Our target is a non-specific serine/threonine protein kinase from Brassica, possibly just one domain of it: MVRAKNARRKRDSNYENIEAVVKLKRYSYADVKKMTNSFAHVLGKGGYGTVYKGKLPDSSGQEIALKILKDPKENGEDFINELASMSIASHVNIVSLFGFCYEGSKRAIIYEFMPNGSLDKFISEDVSTKMDCKALYNIAVGVARGLDYLHNSCVSKIVHFDIKPQNILLDEDLCPKISDFGLAKLCKKNDSIISMLDARDRWLHCS

We start from this nanobody, numbered sequentially along its chain: DVQLQASGGGSVQAGGSLRLSCVASQNIDDLHSMGWYRQVPGSQRERVALINGSVLLYAGSVEGRFTISRDNAKNSIYLQMNNLKPEDSAVYYCRAVLDGPYWGQGTQVTVSS

The predicted pose of the binder on its target:
């Protein structure tokens, strides 16, 4: 294969759009079954669907959380909002998106795995490990950094609209990451993937 | 930018003890968290212990034998390792988190049977 020098020179003007598309991978439902070991490990359930633990098929040891959305006629807008907003967000305090499944009625979003779960589990009165004020302050600072990024530094302004402890996930360091962008709004969109999903979603909802 | 200096590794017989130290270049109270990881050749680094505020987390394999602690005046954390087993042999790394992760150089711990 010819070296990438020539391709780099020709494509500088569209590089940001190309990078967004390259980072966001579409998976088949068969891939979803493989990644989740046939849905063997449930991480949680909510109004929008079920989250499963899994591994990427082409990454050694890369653990994932895979969210399968319920009824697409009830959650179609949430899927589009979450995919659109998270595909352009890249920050240490925002949960990373690895890819998605959009096949027939099947909708899934693939995220990095967050081994310490959601913040609400650490602030309940019935947990054995309570966070002190210093730990909660550290988490609040991280959430504030994530919000500042979404509002001021992301390529499009993103307003989340659903910030609550259930939507703050904790990584291996108890570092907070904002998740669950189903109600988010973009003030300025990157249309390369959104337009394709919008066209398909429009046809699915014509009834 | 956070610089970390780990020390205290060495060789010990099974059942013995070692204490690791890690000195940070800035006030550790300003860091999000600190902790200890270890790595055996051919494997990924694994978390051994974490400290964030008063929250302490341990790997199941070391719980009850290892204790993480902090001394803010010395900008240091420690790992007291008691009842050491050959399986504890590894390179131990100090880790701090602020705006991202920072690592110290490793210190070798070798436990002979």
């Amino acid at each position: 294969m010819v070296r990438a020098k020539n391709a780099r020179r020709k494509r500088d003007s569209n590089y940001e759009n190309i990078e967004a598309v390259v980072k966001l991978k579409r998976y088949s439902y068969a891939d979803v079954k493989k990644m989740t070991n046939s849905f063997a490990h449930v991480l949680g359930k909510g109004g929008y669907g079920t989250v499963y633990k899994g591994k990427l098929p082409d990454s050694s040891g890369q653990e994932i959380a895979l969210k399968i959305l319920k009824d697409p006629k009830e959650n179609g807008e949430d899927f589009i909002n979450e995919l659109a907003s998270m595909s352009i967000a890249s920050h240490v305090n925002i949960v990373s998106l690895f890819g998605f499944c959009y096949e027939g009625s099947k909708r899934a979003i693939i995220y990095e795995f967050m081994p310490n779960g959601s913040l609400d589990k650490f602030i309940s009165e019935d947990v054995s490990t309570k966070m002190d004020c210093k730990a909660l302050y550290n988490i609040a600072v991280g959430v504030a950094r994530g919000l500042d990024y979404l509002h001021n530094s992301c390529v499009s302004k993103i307003v989340h609209f659903d910030i609550k402890p259930q939507n703050i996930l904790l990584d291996e360091d108890l570092c907070p990451k904002i998740s669950d962008f189903g109600l988010a709004k973009l003030c300025k969109k990157n249309d390369s993937i959104i337009s394709m999903l919008d066209a398909r979603d429009r046809w699915l909802h014509c009834s | 930018d956070v610089q970390l200096q780990a020390s205290g590794g060495g060789s010990v017989q099974a059942g013995g003890s070692l204490r690791l130290s890690c000195v940070a270049s800035q006030n550790i109270d300003d860091l999000h968290s600190m902790g200890w990881y270890r790595q055996v050749p051919g494997s990924q680094r694994e978390r051994v212990a974490l400290i964030n505020g008063s929250v302490l987390l341990y790997a199941g394999s070391v719980e009850g034998r290892f204790t993480i602690s902090r001394d803010n005046a010395k900008n240091s954390i420690y790992l007291q390792m008691n009842n050491l087993k050959p399986e504890d042999s590894a390179v131990y790394y100090c880790r701090a988190v602020l705006d991202g992760p920072y690592w110290g150089q490793g210190t070798q711990v070798t436990v002979s049977s």

Every structure and effect we discuss comes from a computer prediction, and none has been confirmed by experiment.

We begin with Leu31Ala, which, it would seem, leaves predicted affinity far lower than that of the starting design, our first reference. Leu31, in the binder's CDR1, only grazes the target's Asn138, yet with alanine there the model cannot place the nanobody with confidence. So light a contact doesn't explain the loss. Perhaps the leucine supports the shape of the loop, whose next residue, His32, hydrogen-bonds to the target's backbone at Asp173, Leu174 and Cys175.

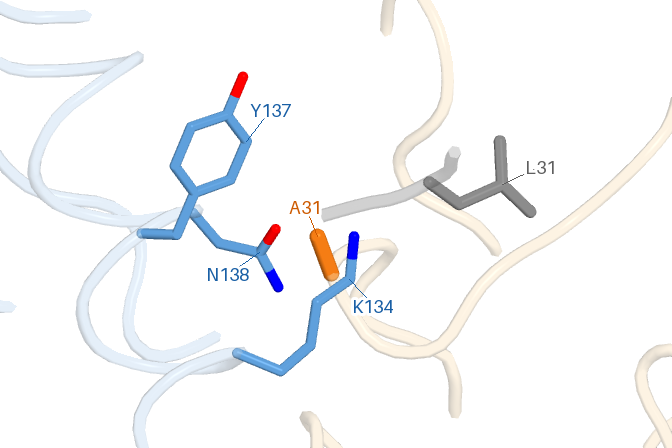
Leu31Ala laid onto the earlier pose near the target's Lys134, Tyr137 and Asn138, with the old side chain gray, the new one orange and target residues blue. Dashes in these pictures mark polar contacts in a single prediction; the text counts only contacts that most of the models share.

Next, the Arg95Lys variant is predicted to bind more strongly than the reference. In CDR3, the arginine forms salt bridges with the target's Glu172 and Asp173. Lysine keeps only the bridge to Asp173, but also rests against that residue. Elsewhere, the binder's His32 now reaches the target's Ile139, and its Asn52 reaches Ala135. A slimmer positive side chain may let the surfaces settle together better. We carry Lys95 forward in the new reference.

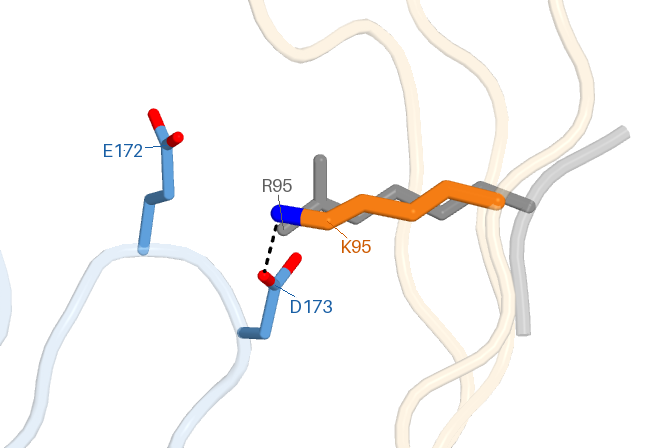
Arg95Lys beside the target's Glu172 and Asp173.

By the calculation, Leu57Lys appears to compromise binding. This CDR2 leucine lies against the target's Leu174, and lysine trades that contact for a hydrogen bond to the target's Asn116. The binder's Asn52, Val55 and Val97 also lose touch with Ala135, Met131 and Asp173, respectively. An added polar bond is apparently poor payment for hydrophobic packing, so we keep the leucine.

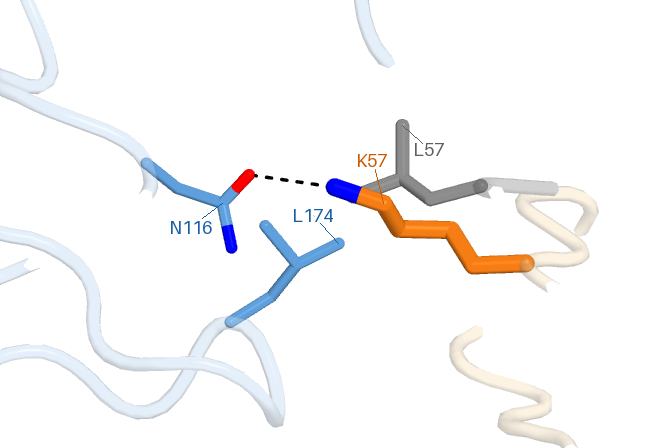
Leu57Lys with the target's Asn116 and Leu174.

Now Asn52Arg, which is expected to weaken the complex greatly. Asn52, also in CDR2, sits against the target's Ala135 and hydrogen-bonds to its Asn138. With arginine we get no reliable pose, and so no new contacts to read. My inference is that a long, charged side chain is hard to accommodate where a compact polar one fits.

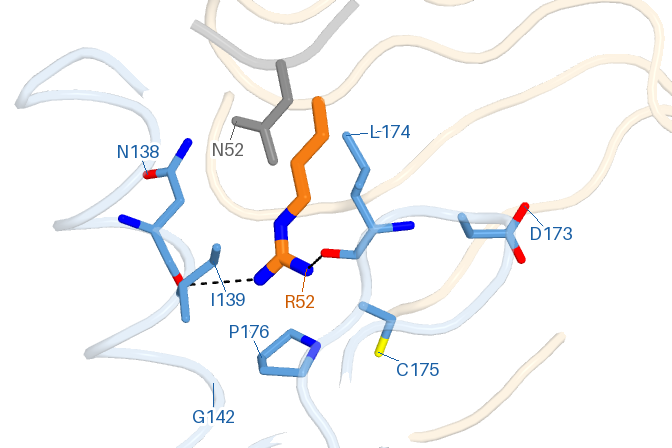
Asn52Arg among the target's Asn138, Ile139, Gly142 and Asp173 through Pro176.

A quick look at Ser33Ala: it seems to hurt predicted binding. The CDR1 serine hydrogen-bonds to the backbone of the target's Asp173, whereas alanine, lacking the hydroxyl, hardly reaches it. The binder's Asn52 picks up a bond to that backbone, and its His32 rearranges, gaining the target's Pro176 and Asn138 backbone while losing contact with Ile139, Leu174 and the Cys175 backbone. The exchange apparently doesn't pay, and serine stays.

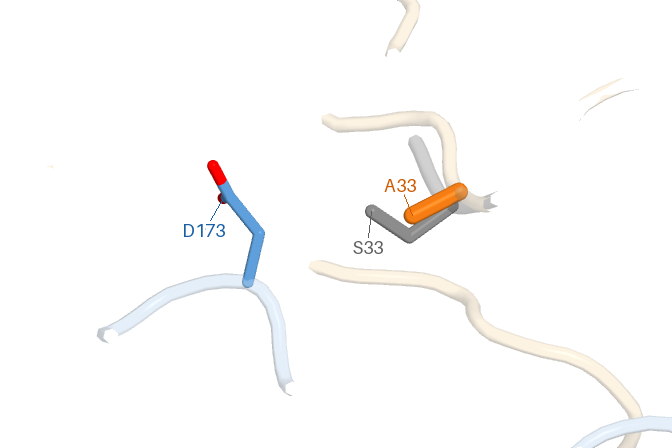
Ser33Ala next to the target's Asp173.

It would seem that Lys95Asn leaves modelled affinity far below the reference. Asparagine is shorter and neutral, so it cannot reproduce the lysine's salt bridge to the target's Asp173, and no dependable pose emerges. Since both arginine and lysine support a complex, this acidic patch probably calls for a positive charge with some reach.

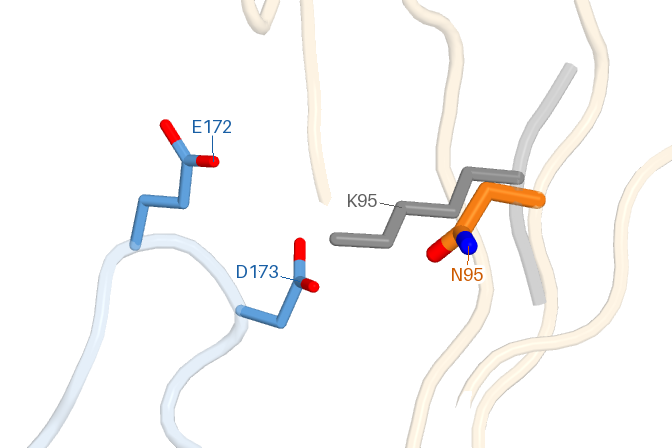
Lys95Asn beside the target's Glu172 and Asp173.

The Leu50Lys variant will presumably bind much more weakly, according to the prediction. Leu50, in CDR2, nestles against the target's Asp173 and Leu174, and with lysine the model finds no convincing arrangement. You might think a positive charge would suit the nearby aspartate, but losing the hydrophobic fit against Leu174 seems to matter more.

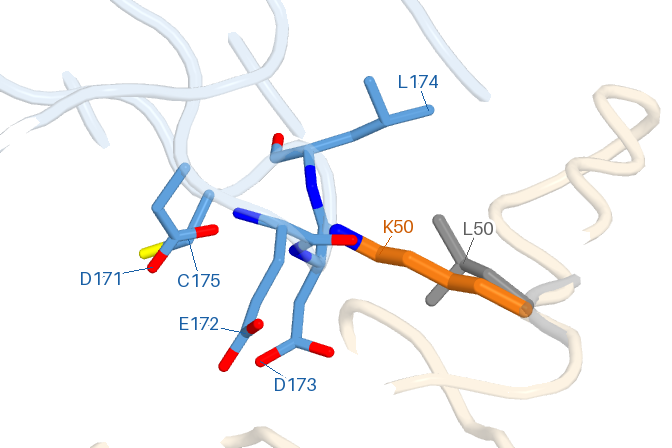
Leu50Lys laid onto the earlier pose, with the target's Asp171 through Cys175.

In the computed comparison, Ser33Leu appears to compromise binding severely. Leucine removes the hydroxyl that bonds to the backbone of the target's Asp173 and adds bulk, leaving the pose uncertain. Alanine also removes the hydroxyl but costs less, which suggests that space here is tight as well.

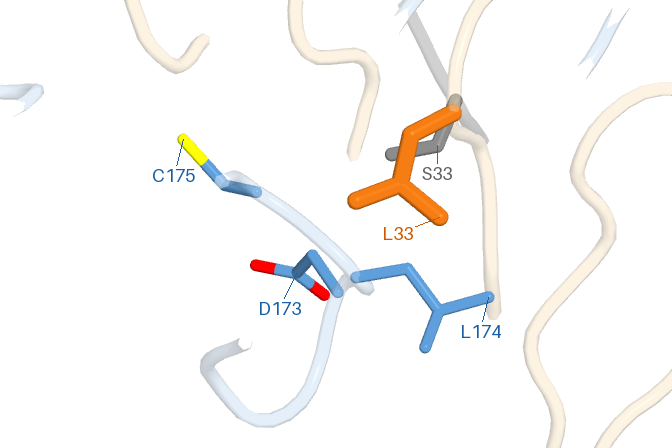
Ser33Leu laid onto the earlier pose, with the target's Asp173, Leu174 and Cys175.

Note that Ser54Asp is expected to leave the complex about as stable as before. This CDR2 serine touches the target's Asp132 and hydrogen-bonds to it through both side chain and backbone. Aspartate gives up the side-chain bond and brings like charges together, yet the backbone bond and the packing survive. Those may be what count here. With nothing gained, we retain serine.

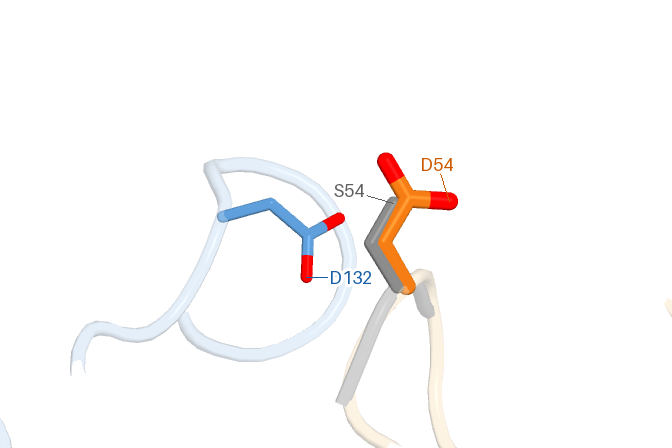
Ser54Asp beside the target's Asp132.

Turning to Gly53Ala, we find that it seems to hurt computed binding. The glycine in CDR2 just skims the target's Asp132, Lys134, Ala135 and Asn138. Alanine presses against Lys134 and Ala135, while the binder's Asn52 loses its own contact with Ala135. The methyl group may nudge the loop off the target's helix, or the loop may need glycine's flexibility. Either way, we keep glycine.

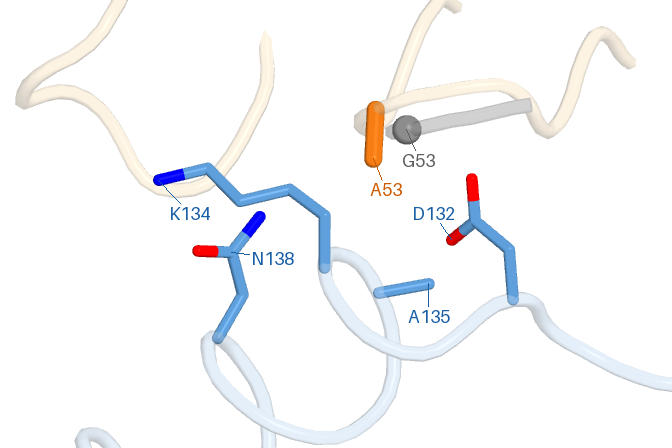
Gly53Ala with the target's Asp132, Lys134, Ala135 and Asn138.

With Leu50Arg, it would seem that predicted affinity falls far below the reference. The leucine's fit against the target's Asp173 and Leu174 gives way to no trustworthy pose at all. As with lysine, a long, charged side chain is apparently a poor replacement on this partly hydrophobic surface.

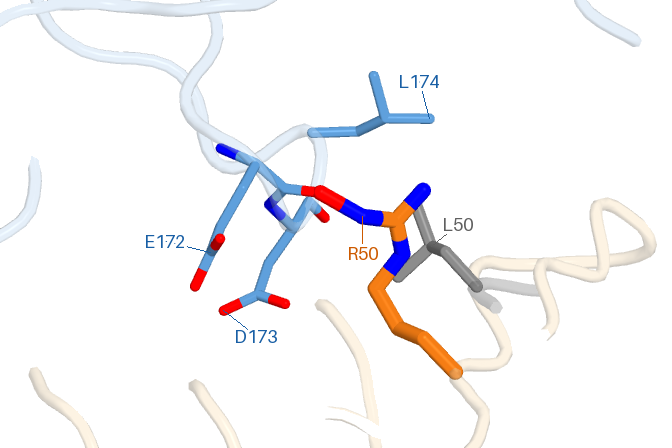
Leu50Arg near the target's Glu172, Asp173 and Leu174.

The Asn52Thr variant should show stronger modelled binding than the reference. Threonine preserves the hydrogen bond to the target's Asn138 and shifts its packing from Ala135 to Leu174. The binder's Val55 lets go of Leu174, while its Val97 gains the target's Cys175. With a hydroxyl and a methyl on one short side chain, threonine plausibly serves a polar neighbor and a hydrophobic one at once. Thr52 joins Lys95 in the new reference.

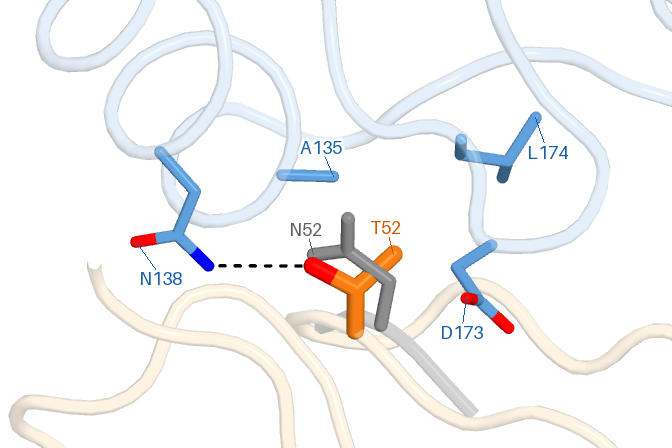
Asn52Thr among the target's Ala135, Asn138, Asp173 and Leu174.

Going by the model, Leu57Thr appears to compromise binding badly. Where the leucine leans on the target's Leu174, the shorter threonine scarcely meets it, and the binder's Val97 loses the target's Cys175. Taken with the lysine result, this suggests that position 57 needs a hydrophobic side chain long enough to cover Leu174.

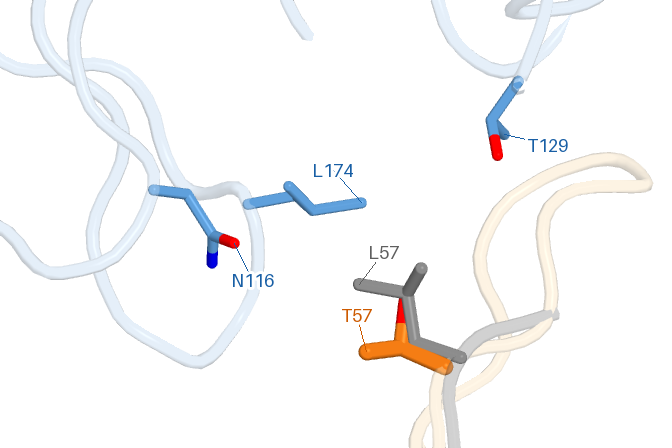
Leu57Thr with the target's Asn116, Thr129 and Leu174.

Then comes Thr52Lys, which is expected to weaken the complex sharply. Lysine stretches across the target's Ala135, Ile139 and Leu174, but drops the hydrogen bond to Asn138. The binder's Ser33 regains its bond to the Asp173 backbone, and its Val55 returns to Leu174. However, the binder's His32 loses hydrogen bonds to Asn138 and to the backbone of Asp173 and Leu174. The extra packing seems to come at the price of that polar network, and we stay with threonine.

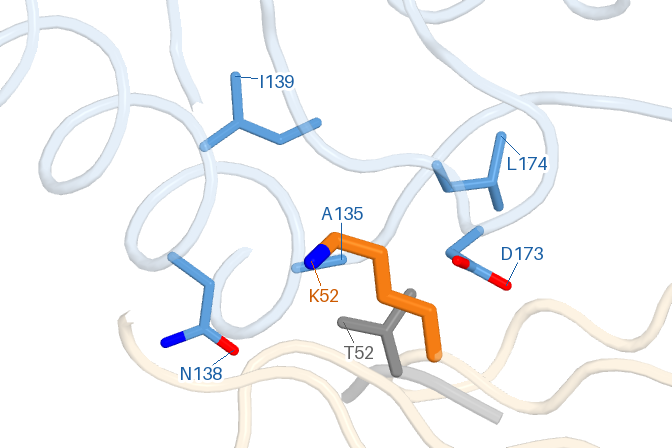
Thr52Lys among the target's Ala135, Asn138, Ile139, Asp173 and Leu174.

A quick pass over Asp29Phe: it seems neutral for predicted binding. This CDR1 position hydrogen-bonds to the target's Lys134 through its backbone, which phenylalanine does too. The ring adds contact with Lys134, while the binder's His32 and Val97 lose their packing against Leu174 and Cys175, respectively. Gains and losses may cancel, and the reference stands.

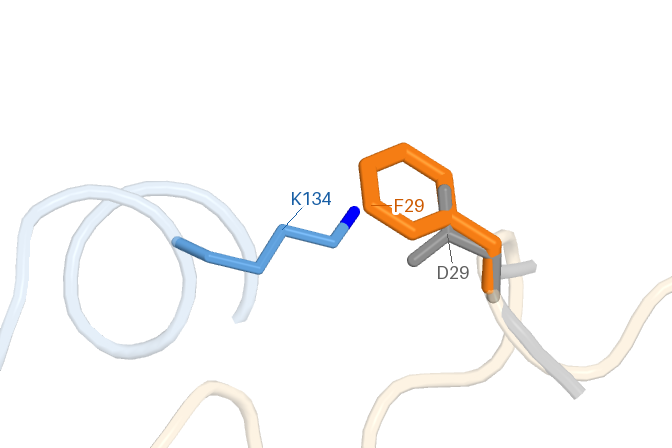
Asp29Phe beside the target's Lys134.

It would seem that Ser54Leu leaves computed affinity about where it was. Leucine loses the serine's side-chain hydrogen bond to the target's Asp132 but maintains the backbone bond and the packing. Polar, acidic and hydrophobic residues all fare similarly here, so the backbone probably does the useful work. We don't adopt the mutation.

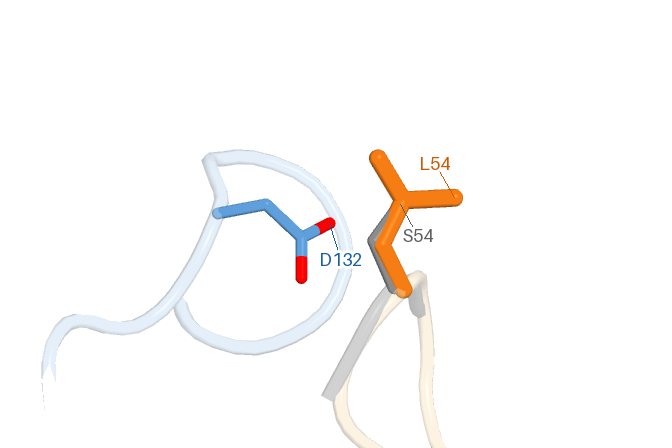
Ser54Leu beside the target's Asp132.

The Leu98Arg variant is predicted to bind on a par with the reference. In the current pose, this CDR3 leucine only brushes the target's Arg145. Arginine puts a positive charge near that positive residue, and the binder's Val97 loses the target's Cys175, with little apparent cost. Flexible side chains at the rim may simply move apart. Leucine stays.

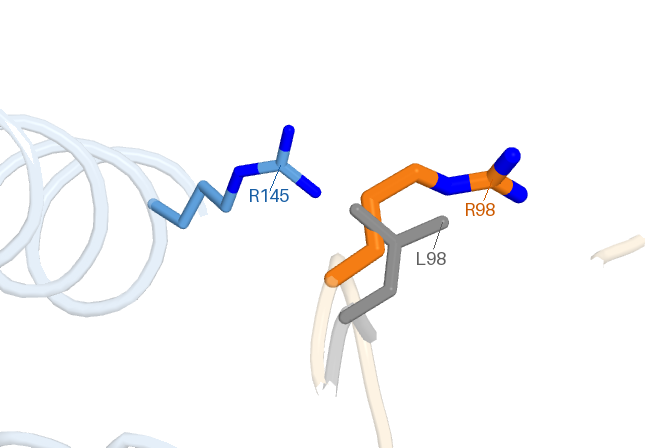
Leu98Arg near the target's Arg145.

And Leu50Tyr, per the calculation, appears to compromise binding heavily. Replacing the leucine that lies against the target's Asp173 and Leu174 again leaves the model unsure where the nanobody sits. Tyrosine is uncharged, so charge alone cannot account for the losses at this position. Leucine's size and shape probably matter too.

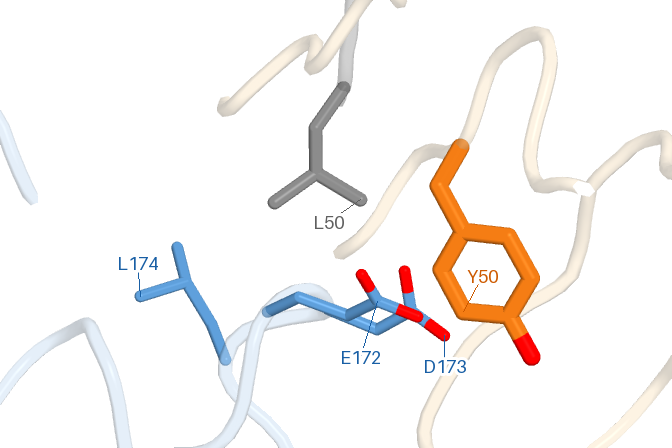
Leu50Tyr near the target's Glu172, Asp173 and Leu174.

That leaves Asn52Thr+Arg95Lys as our best design. It is predicted to bind far better than the starting nanobody, although its modelled interface is only moderately confident.

Here is its sequence: DVQLQASGGGSVQAGGSLRLSCVASQNIDDLHSMGWYRQVPGSQRERVALITGSVLLYAGSVEGRFTISRDNAKNSIYLQMNNLKPEDSAVYYCKAVLDGPYWGQGTQVTVSS

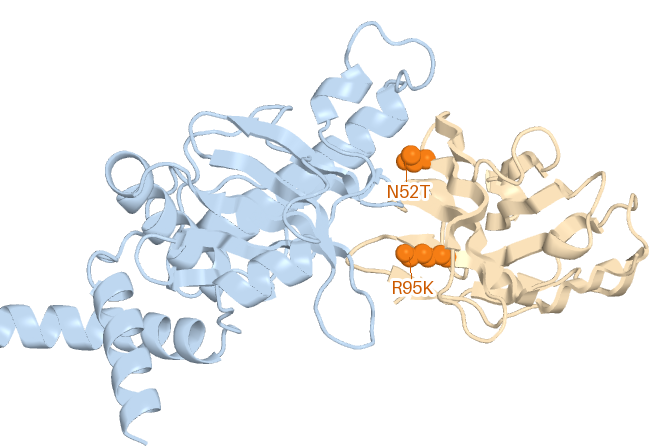
The whole final complex, with the target pale blue, the binder pale orange and the side chains that differ from the start as orange spheres.

So what does this target want? The predictions favor a binder that grips the target's stretch from Glu172 to Cys175, together with Asn138 on the neighboring helix. The acidic part is met by a positive side chain at binder position 95, with lysine preferred to arginine, and by hydrogen bonds from the framework's Tyr37 and Arg47. The target's Leu174 is best covered by leucines at binder positions 50 and 57. Position 52 favors a compact hydrogen-bonding residue, with threonine serving both Asn138 and Leu174. The binder's His32 ties these regions together, although, like Tyr37 and Arg47, it is never mutated here.

Around that core, the predictions favor keeping the binder's Leu31, Ser33 and Gly53, while positions 29, 54 and 98 tolerate the substitutions tried without benefiting. They argue against long, charged side chains at 50, 52 and 57, an aromatic ring at 50, a short polar residue at 57 or 95, and added bulk at 33 or 53. Above all, they favor side chains that fit their own spot without disturbing the contacts their neighbors already make.